Antibody Fv variants against a PilZ domain-containing protein

Target sequence: MSEDSRTEQRRRTLKGGKIVFNDGFSTFDCTIRNLSEGGAKLLVASPVGIPKRFRLALDDGRSFDCETAWLGDGEIGVKFVTSD

Starting Fv, with heavy chain (HC) and light chain (LC) each numbered sequentially: VH: EVQLQESGPSLVKPSQTLSLTCSVTGDLSSVILLSWIRKFPGNKLEYMGYIDNNGDTLYHPSLKSRISITRDTSKNQYYLQLNSVTTEDTATYYCASNVLYVWGAGTTVTVSS VL: DIVLTQSPATLSVTPGDSVSLSCRASQSISNDLHWYQQKSHESPRLLIKYAKYLESGIPSRFSGSGSGTDFTLSINSVETEDFGMYFCQQSYEELLTFGGGTKLEIK

Modelled complex:
């Protein structure tokens, strides 16, 4: 509700998605809990086997290059990265 | 693939507690969030709420005083409890995984004296 | 709550006809609109995610379009197995809501 433009507000959401890696040959299902311009919180069944970098493909058609920022039990935080 | 199956009583008396179980088999790693939905006579669907893999819940505001959604990770089961039922709670109850991508077969519950 | 209004309530067609089903939201929901089919004595089956993305295993005669408040499910050349109920559902908010349904029946 507060729209202070100095800090991006992470809006709570529940979107389906896939963590995609290994040149598209490997995927894990996820649910996007929070999504912002710079990153997301993903719900996953297990963080085991998820690489440091991957492509996040949302079921709504958007996709992002991601780097894991933190790992929790059943969830991971990611930041969106540019080419590099 | 994952399969979901609801179980519980088909008849409950008014003022009692309705208790249902959703059993999950198959690819358990694909279930991140479990929802309960009901379909009233006349084909109206109502989203009741969810529980996620961290145990966090969301409940429909009209049900919040009466509903409880829980899970038992060791049994791969999820539970719906609805207290103080009335005839208006007569419906077919479904569990569904991950923002409703996969649904159980449904179980019909009649609330009648 | 976000209200979804489906029209028509009943649509009577002959196999081979092409049809469109409407879902209108009470506020903009971006593309967070999904379509389900429910046949008699079955559970709902997901057809279309996020307005236009066909779920795996769903025949290509089904398609979806729209964004914001107005959404359409189209069936090109209806087959006999397509008769049943069709529901739209929004996920713009965590409190998910469904439309009242459209019954597709044989003429």
């Amino acid at each position: 509700m507060s729209e202070d433009s100095r800090t991006e507000q992470r809006r709570r959401t529940l979107k389906g998605g896939k963590i995609v890696f290994n040149d598209g040959f490997s995927t894990f299902d996820c649910t996007i809990r929070n999504l912002s311009e710079g990153g997301a919180k993903l719900l996953v069944a297990s963080p085991v086997g998820i690489p440091k970098r991957f492509r996040l493909a949302l079921d709504d058609g958007r996709s992002f290059d991601c780097e894991t920022a933190w790992l929790g039990d059943g969830e991971i935080g990611v930041k969106f990265v540019t080419s590099d | 693939e994952v399969q979901l199956q609801e179980s519980g009583p088909s008849l409950v008396k008014p003022s009692q507690t309705l208790s249902l179980t959703c059993s999950v088999t198959g690819d358990l790693s694909s279930v991140i969030l479990l929802s309960w939905i009901r379909k009233f006579p006349g084909n109206k669907l109502e989203y009741m709420g969810y529980i996620d893999n961290n145990g966090d819940t969301l409940y429909h505001p009209s049900l919040k005083s009466r509903i409880s959604i829980t899970r038992d990770t060791s049994k791969n089961q999820y539970y719906l409890q609805l207290n103080s039922v009335t005839t208006e709670d007569t419906a077919t109850y479904y569990c569904a995984s991950n923002v409703l991508y996969v649904w159980g077969a449904g179980t019909t519950v009649t609330v009648s004296s | 709550d976000i209200v979804l209004t489906q029209s028509p309530a009943t649509l009577s067609v002959t196999p081979g006809d092409s049809v469109s089903l409407s879902c209108r939201a009470s506020q903009s929901i971006s593309n967070d609109l999904h379509w389900y089919q429910q046949k008699s004595h079955e559970s709902p089956r997901l057809l279309i995610k996020y307005a236009k993305y066909l779920e795996s295993g769903i025949p290509s005669r089904f398609s979806g379009s729209g964004s914001g408040t107005d959404f359409t499910l189209s069936i090109n050349s209806v087959e006999t197995e397509d008769f049943g109920m069709y529901f739209c559902q929004q996920s713009y908010e965590e409190l998910l809501t469904f439309g009242g349904g459209t019954k597709l029946e044989i003429k």

All structures and binding outcomes here are predictions from modeled complexes, not measurements.

Variant 1. HC S29→D, LC K49→Y and LC Y53→L. Predicted effect on target engagement: greatly reduced relative to the starting design. Originally, HC S29 grazes target A45, LC K49 grazes target D59, and LC Y53 rests against target D60. The variant cannot be placed reliably, so the cause is unresolved.

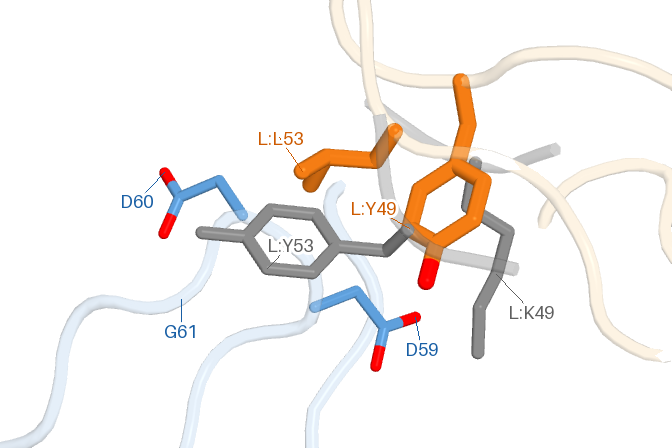
LC Y53→L and K49→Y near target D59, D60 and G61, with old side chains gray, new ones orange and target residues blue. Dashes in these pictures mark polar contacts in a single prediction; the description keeps to bonds found in a majority of the models.

Variant 2. Carrying HC I32→L and HC L58→F, the binder is predicted to attach more firmly. In CDR-H1, L32 keeps isoleucine's contacts with target C30, L43 and V44 but trades D29 for A45, so its branching may suit this nonpolar patch better. HC 58 has no consistent contact as either residue. Elsewhere, HC Y50 settles against target R33 and LC N31 hydrogen-bonds to the target D60 backbone, while LC E94 leaves target L14. Neither substitution is tested alone, and both carry forward into the best design so far.

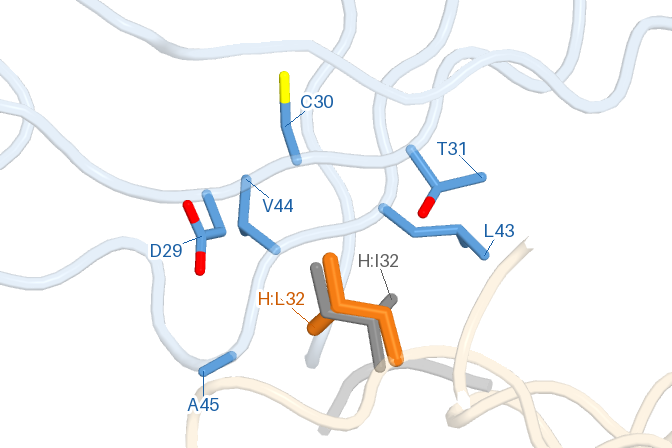
HC I32→L beside target D29, C30, L43, V44 and A45.

Variant 3. The HC L33→F, HC Y50→F and HC N54→S variant shows essentially unchanged predicted binding. F33 keeps target L14 and adds T31. F50 still lies against target L14 and R33 but lacks the hydroxyl that hydrogen-bonded to R12 and R33. S54 gives up the hydrogen bond to target E75, only brushing it and D73. Added packing may offset the lost bonds. The substitutions are not kept.

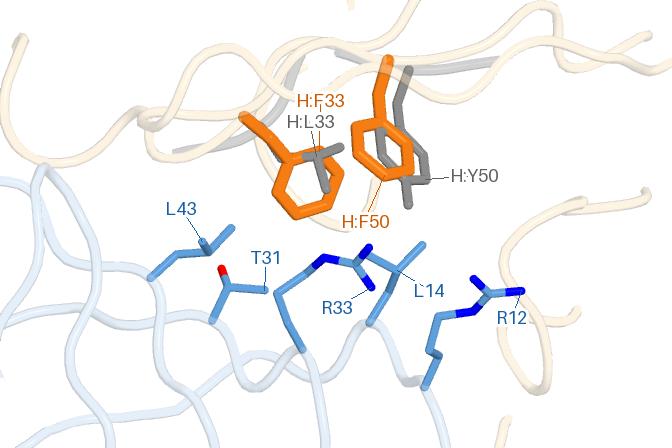
HC Y50→F and L33→F with target R12, L14, T31 and R33.

Variant 4. LC D32→N and LC Y53→W. Predicted effect on engagement: reduced relative to the best design so far. N32 removes a like-charge pairing with target D60 but turns the salt bridge to target K15 into a neutral hydrogen bond. W53 keeps tyrosine's contacts with target D60 and G61 and adds a hydrogen bond to the D60 backbone, while LC N31 loses its own. HC L32 also leaves target L43. The salt bridge may be worth more than the repulsion costs.

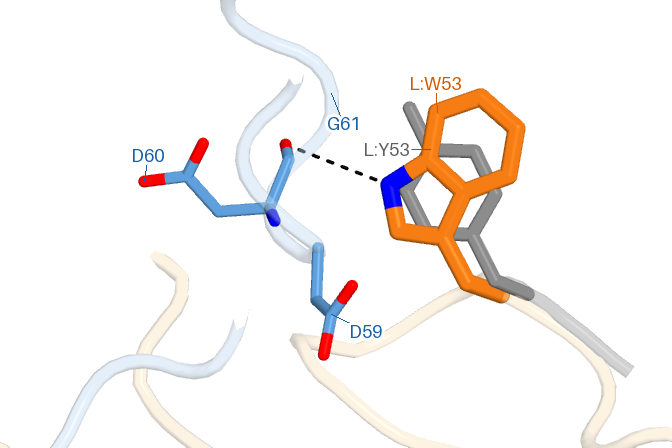
LC Y53→W beside target D59, D60 and G61.

Variant 5. With HC D52→G, LC N31→K and LC Y50→N, the binder is expected to attach less firmly. G52 loses the salt bridge to target R33 and most contact with L43. K31 drops the hydrogen bond to the target D60 backbone, and N50 retains target D59 and D60 but not K15. New packing from HC L33 and N54 around target L43 and E75 apparently does not compensate.

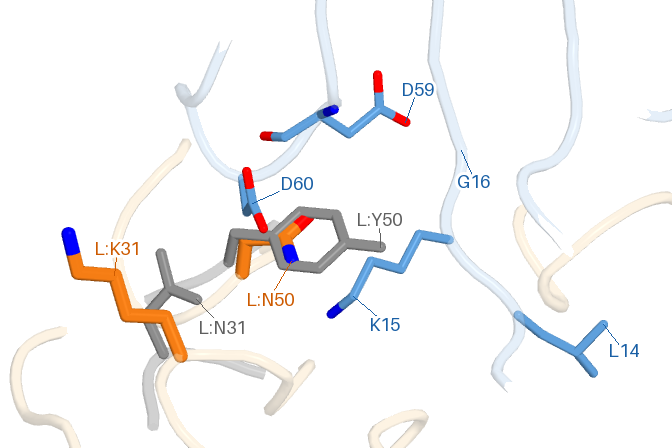
LC Y50→N and N31→K near target K15, D59 and D60.

Variant 6. The HC N54→H, LC Y50→R and LC Y53→E variant shows sharply reduced predicted binding. No dependable complex emerges. The substitutions remove the asparagine bonded to target E75 and both CDR-L2 rings covering target K15 and D59 through G61. Glutamate beside target D60 could add repulsion.

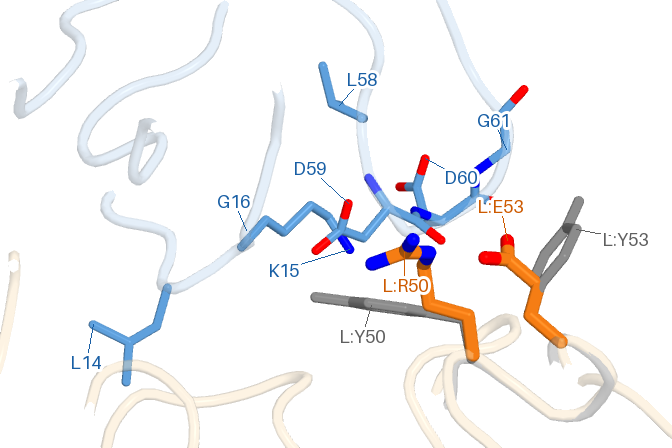
LC Y50→R and Y53→E, overlaid on the earlier pose, near target K15, D59, D60 and G61.

Variant 7. HC L32→D, HC Y50→I and LC E94→D. Predicted effect on engagement: greatly reduced. The new contacts are uncertain. Plausibly, D32 puts charge into the nonpolar patch around target L43, I50 cannot supply tyrosine's hydrogen bonds, and the shorter D94 struggles to reach glutamate's salt-bridge partners, target R12 and R33.

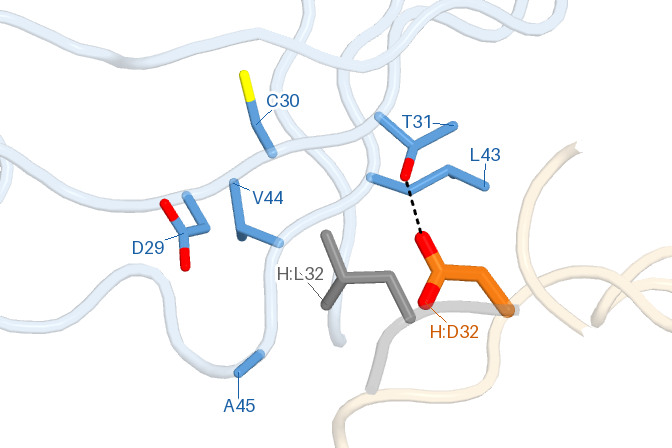
HC L32→D with target C30, L43, V44 and A45.

Variant 8. Carrying HC L32→Y, HC N53→L and LC D32→Q, the binder is predicted to attach far less firmly. Its position is poorly defined. Tyrosine may crowd the site that leucine fills, L53 cannot make asparagine's side-chain hydrogen bond to the target V44 backbone, and Q32 lacks the charge that paired with target K15.

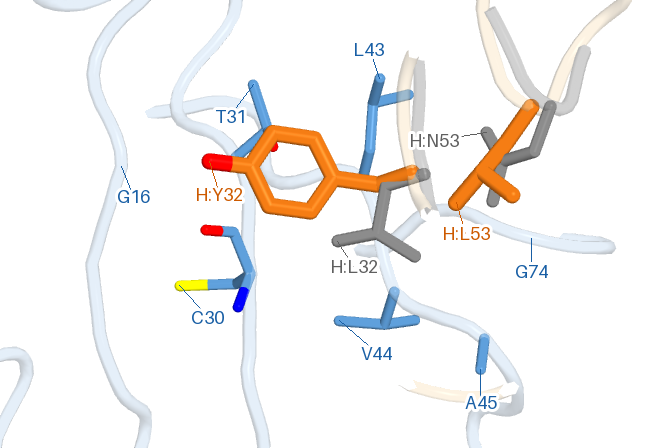
HC L32→Y and N53→L, overlaid on the earlier pose, near target C30, L43, V44 and G74.

Variant 9. The HC S29→Y, HC Y50→E and LC Y50→D variant shows much weaker predicted binding. Modeling finds no trustworthy arrangement. HC S29 only skims target A45, so the likelier cost is losing the rings against target L14 and R33 (HC Y50) and K15, D59 and D60 (LC Y50). LC D50 would also face target aspartates.

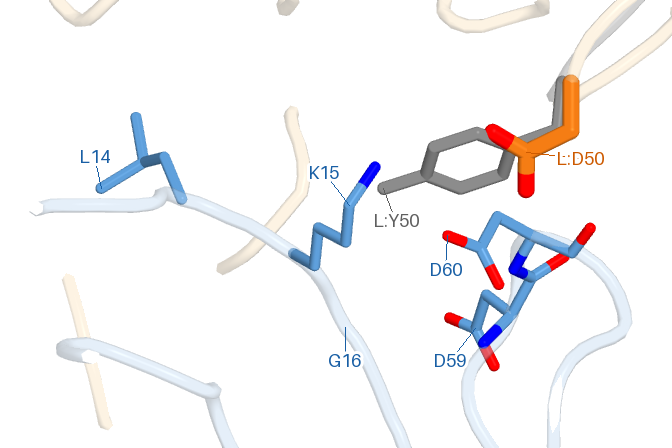
LC Y50→D, overlaid on the earlier pose, near target K15, D59 and D60.

Variant 10. HC V99→I and LC L96→F. Predicted effect on engagement: comparable to the best design so far. In CDR-H3, I99 meets target L14 and K15 as valine does, and in CDR-L3, F96 meets target L14 as leucine does. The region seems to tolerate larger hydrophobic side chains without offering new partners. Neither substitution is kept here.

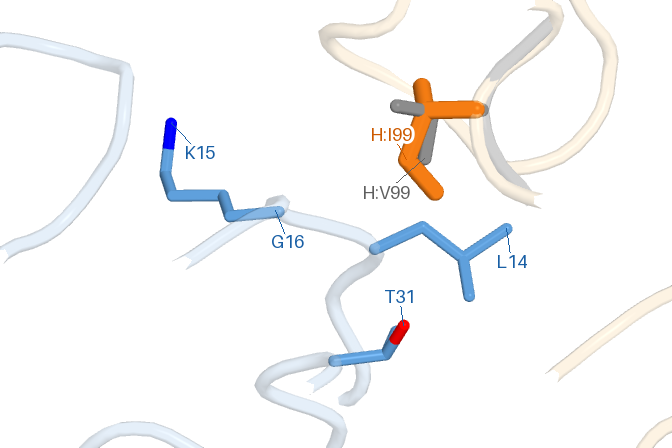
HC V99→I beside target L14 and K15.

Variant 11. With HC Y50→V and LC Y53→W, the binder is expected to attach much less firmly. V50 loses target L14 and the hydrogen bonds to R12 and R33, retaining only faint R33 contact. W53 holds target G61 but not D60, while HC L33 gains target T31 and L43. Since phenylalanine at HC 50 is tolerated in variant 3, the ring may matter more than the hydroxyl, though W53 could share the blame.

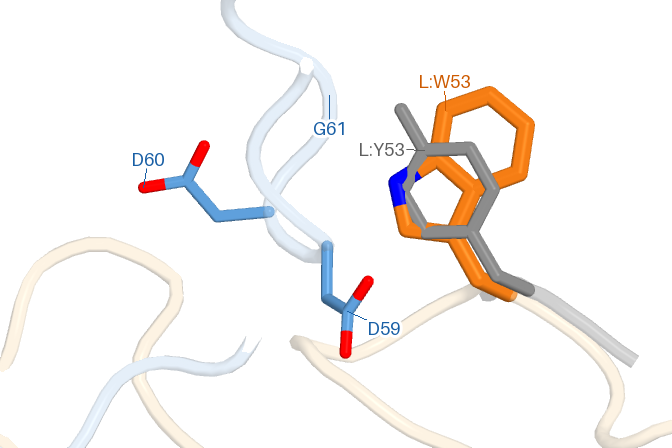
LC Y53→W with target D59, D60 and G61.

Variant 12. The HC L32→W, LC Y50→W and LC L96→G variant shows greatly reduced predicted binding. It has no well-defined placement. The tryptophans may be too bulky for the sites at target L43 and D59, and glycine removes the side chain that touched target L14.

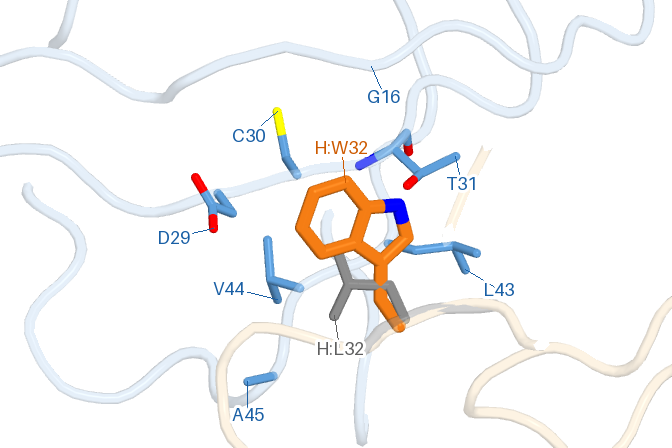
HC L32→W, overlaid on the earlier pose, near target C30, L43, V44 and A45.

Variant 13. HC S29→K, HC N54→T and HC V99→I. Predicted effect on engagement: improved relative to the best design so far. K29, like serine, only grazes target A45. T54 rests against target E75 instead of hydrogen-bonding to it, and I99 keeps target L14 and K15. Nearby, HC D56 gains a salt bridge to target R33, a possible source of the improvement. I99 brings no clear gain in variant 10, but no single substitution can be credited. All three carry forward.

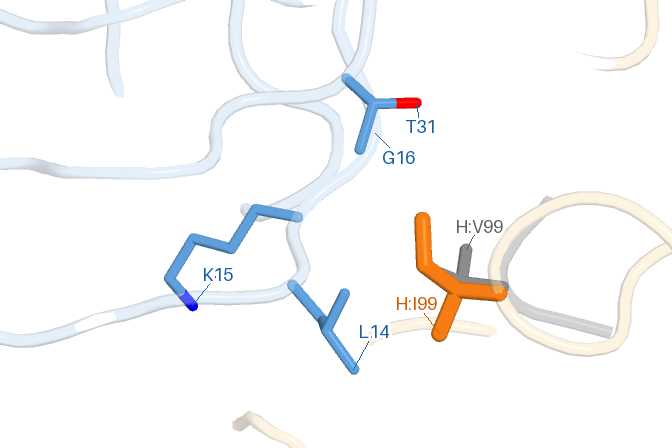
HC V99→I with target L14, K15, G16 and T31.

Variant 14. Carrying HC D52→N and HC Y101→R, the binder is predicted to attach less firmly. N52 stays against target L43 but loses the R33 salt bridge. R101 forfeits tyrosine's hydrogen bond to target D59 and forms no lasting contact, despite its complementary charge. HC Y50 loses its packing with target R33, and HC D56 its salt bridge to R12. These losses appear to outweigh new contacts of HC T54 with target G74 and LC Y50 with target K15.

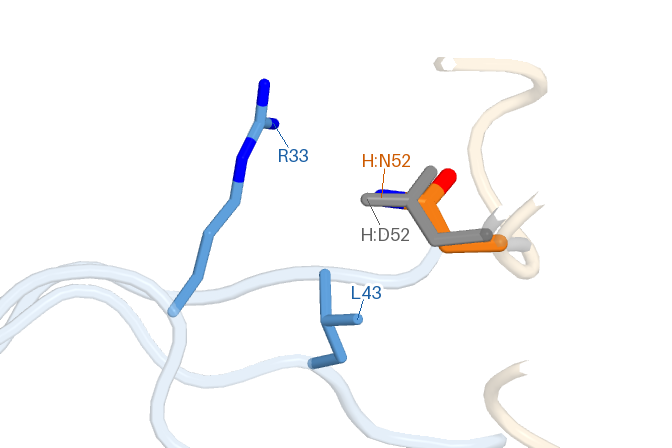
HC D52→N beside target R33 and L43.

Variant 15. The HC L32→I, HC D52→L and LC Y50→F variant shows far weaker predicted binding. The complex is too uncertain to read. I32 is accommodated in the starting design, so suspicion falls more on L52, which cannot pair with target R33, or F50, which lacks a hydroxyl near target D59 and D60.

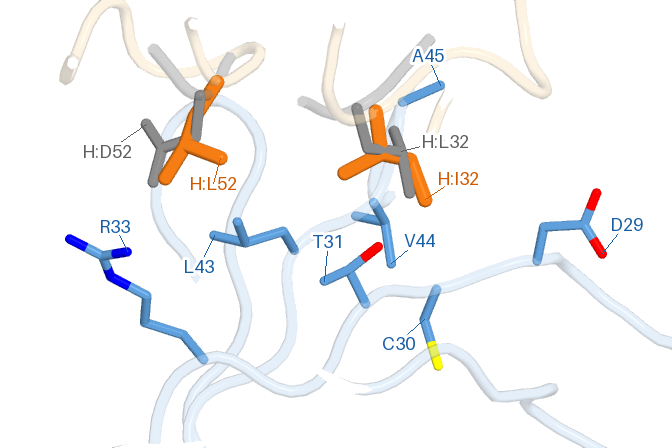
HC L32→I and D52→L near target C30, R33, L43 and V44.

Variant 16. HC N53→D and LC D32→S. Predicted effect on engagement: greatly reduced. D53 touches target G74 but loses the hydrogen bonds to the V44 and G74 backbone, probably because a carboxylate cannot donate them. S32 replaces the target K15 salt bridge with marginal contact.

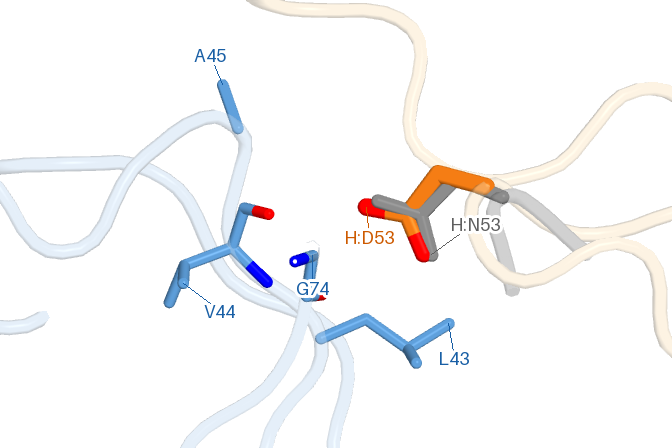
HC N53→D with target L43, V44, A45 and G74.

The best design overall is variant 13, carrying HC S29→K, I32→L, N54→T, L58→F and V99→I. It is predicted to bind far better than the starting design, with moderate confidence in the modeled interface.

Final sequence: VH: EVQLQESGPSLVKPSQTLSLTCSVTGDLKSVLLLSWIRKFPGNKLEYMGYIDNTGDTFYHPSLKSRISITRDTSKNQYYLQLNSVTTEDTATYYCASNILYVWGAGTTVTVSS VL: DIVLTQSPATLSVTPGDSVSLSCRASQSISNDLHWYQQKSHESPRLLIKYAKYLESGIPSRFSGSGSGTDFTLSINSVETEDFGMYFCQQSYEELLTFGGGTKLEIK

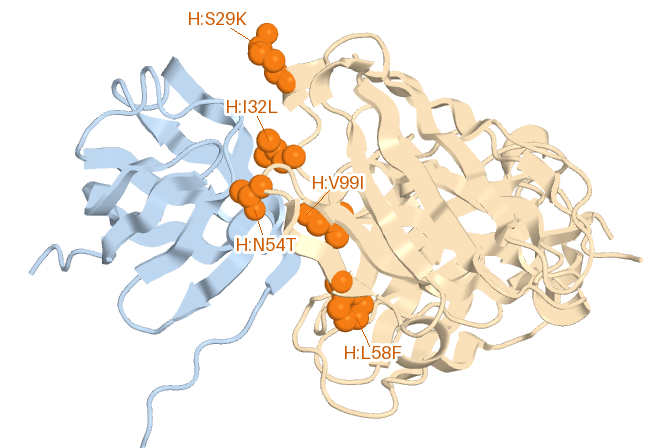
The final complex, with the target pale blue, the binder pale orange and side chains that differ from the start as orange spheres.

The predictions favor a medium-sized aliphatic residue at HC 32 against target C30, L43, V44 and A45, and hydrophobic side chains at HC 99 and LC 96 around target L14. They favor acids facing the target's basic residues: HC D52, HC D56 and LC E94 at the R12 and R33 pair, and LC D32 at K15. HC 50 appears to need an aromatic ring, and HC 53 a donor such as asparagine for the target backbone. Tyrosines at HC 101, LC 50 and LC 53 suit the target's D59 to G61 stretch.

The models argue against charge or large rings at HC 32, neutralizing HC D52 or LC D32, losing the ring at either position 50, and placing further acids near target D59 and D60. Because every variant combines substitutions, each preference remains an inference.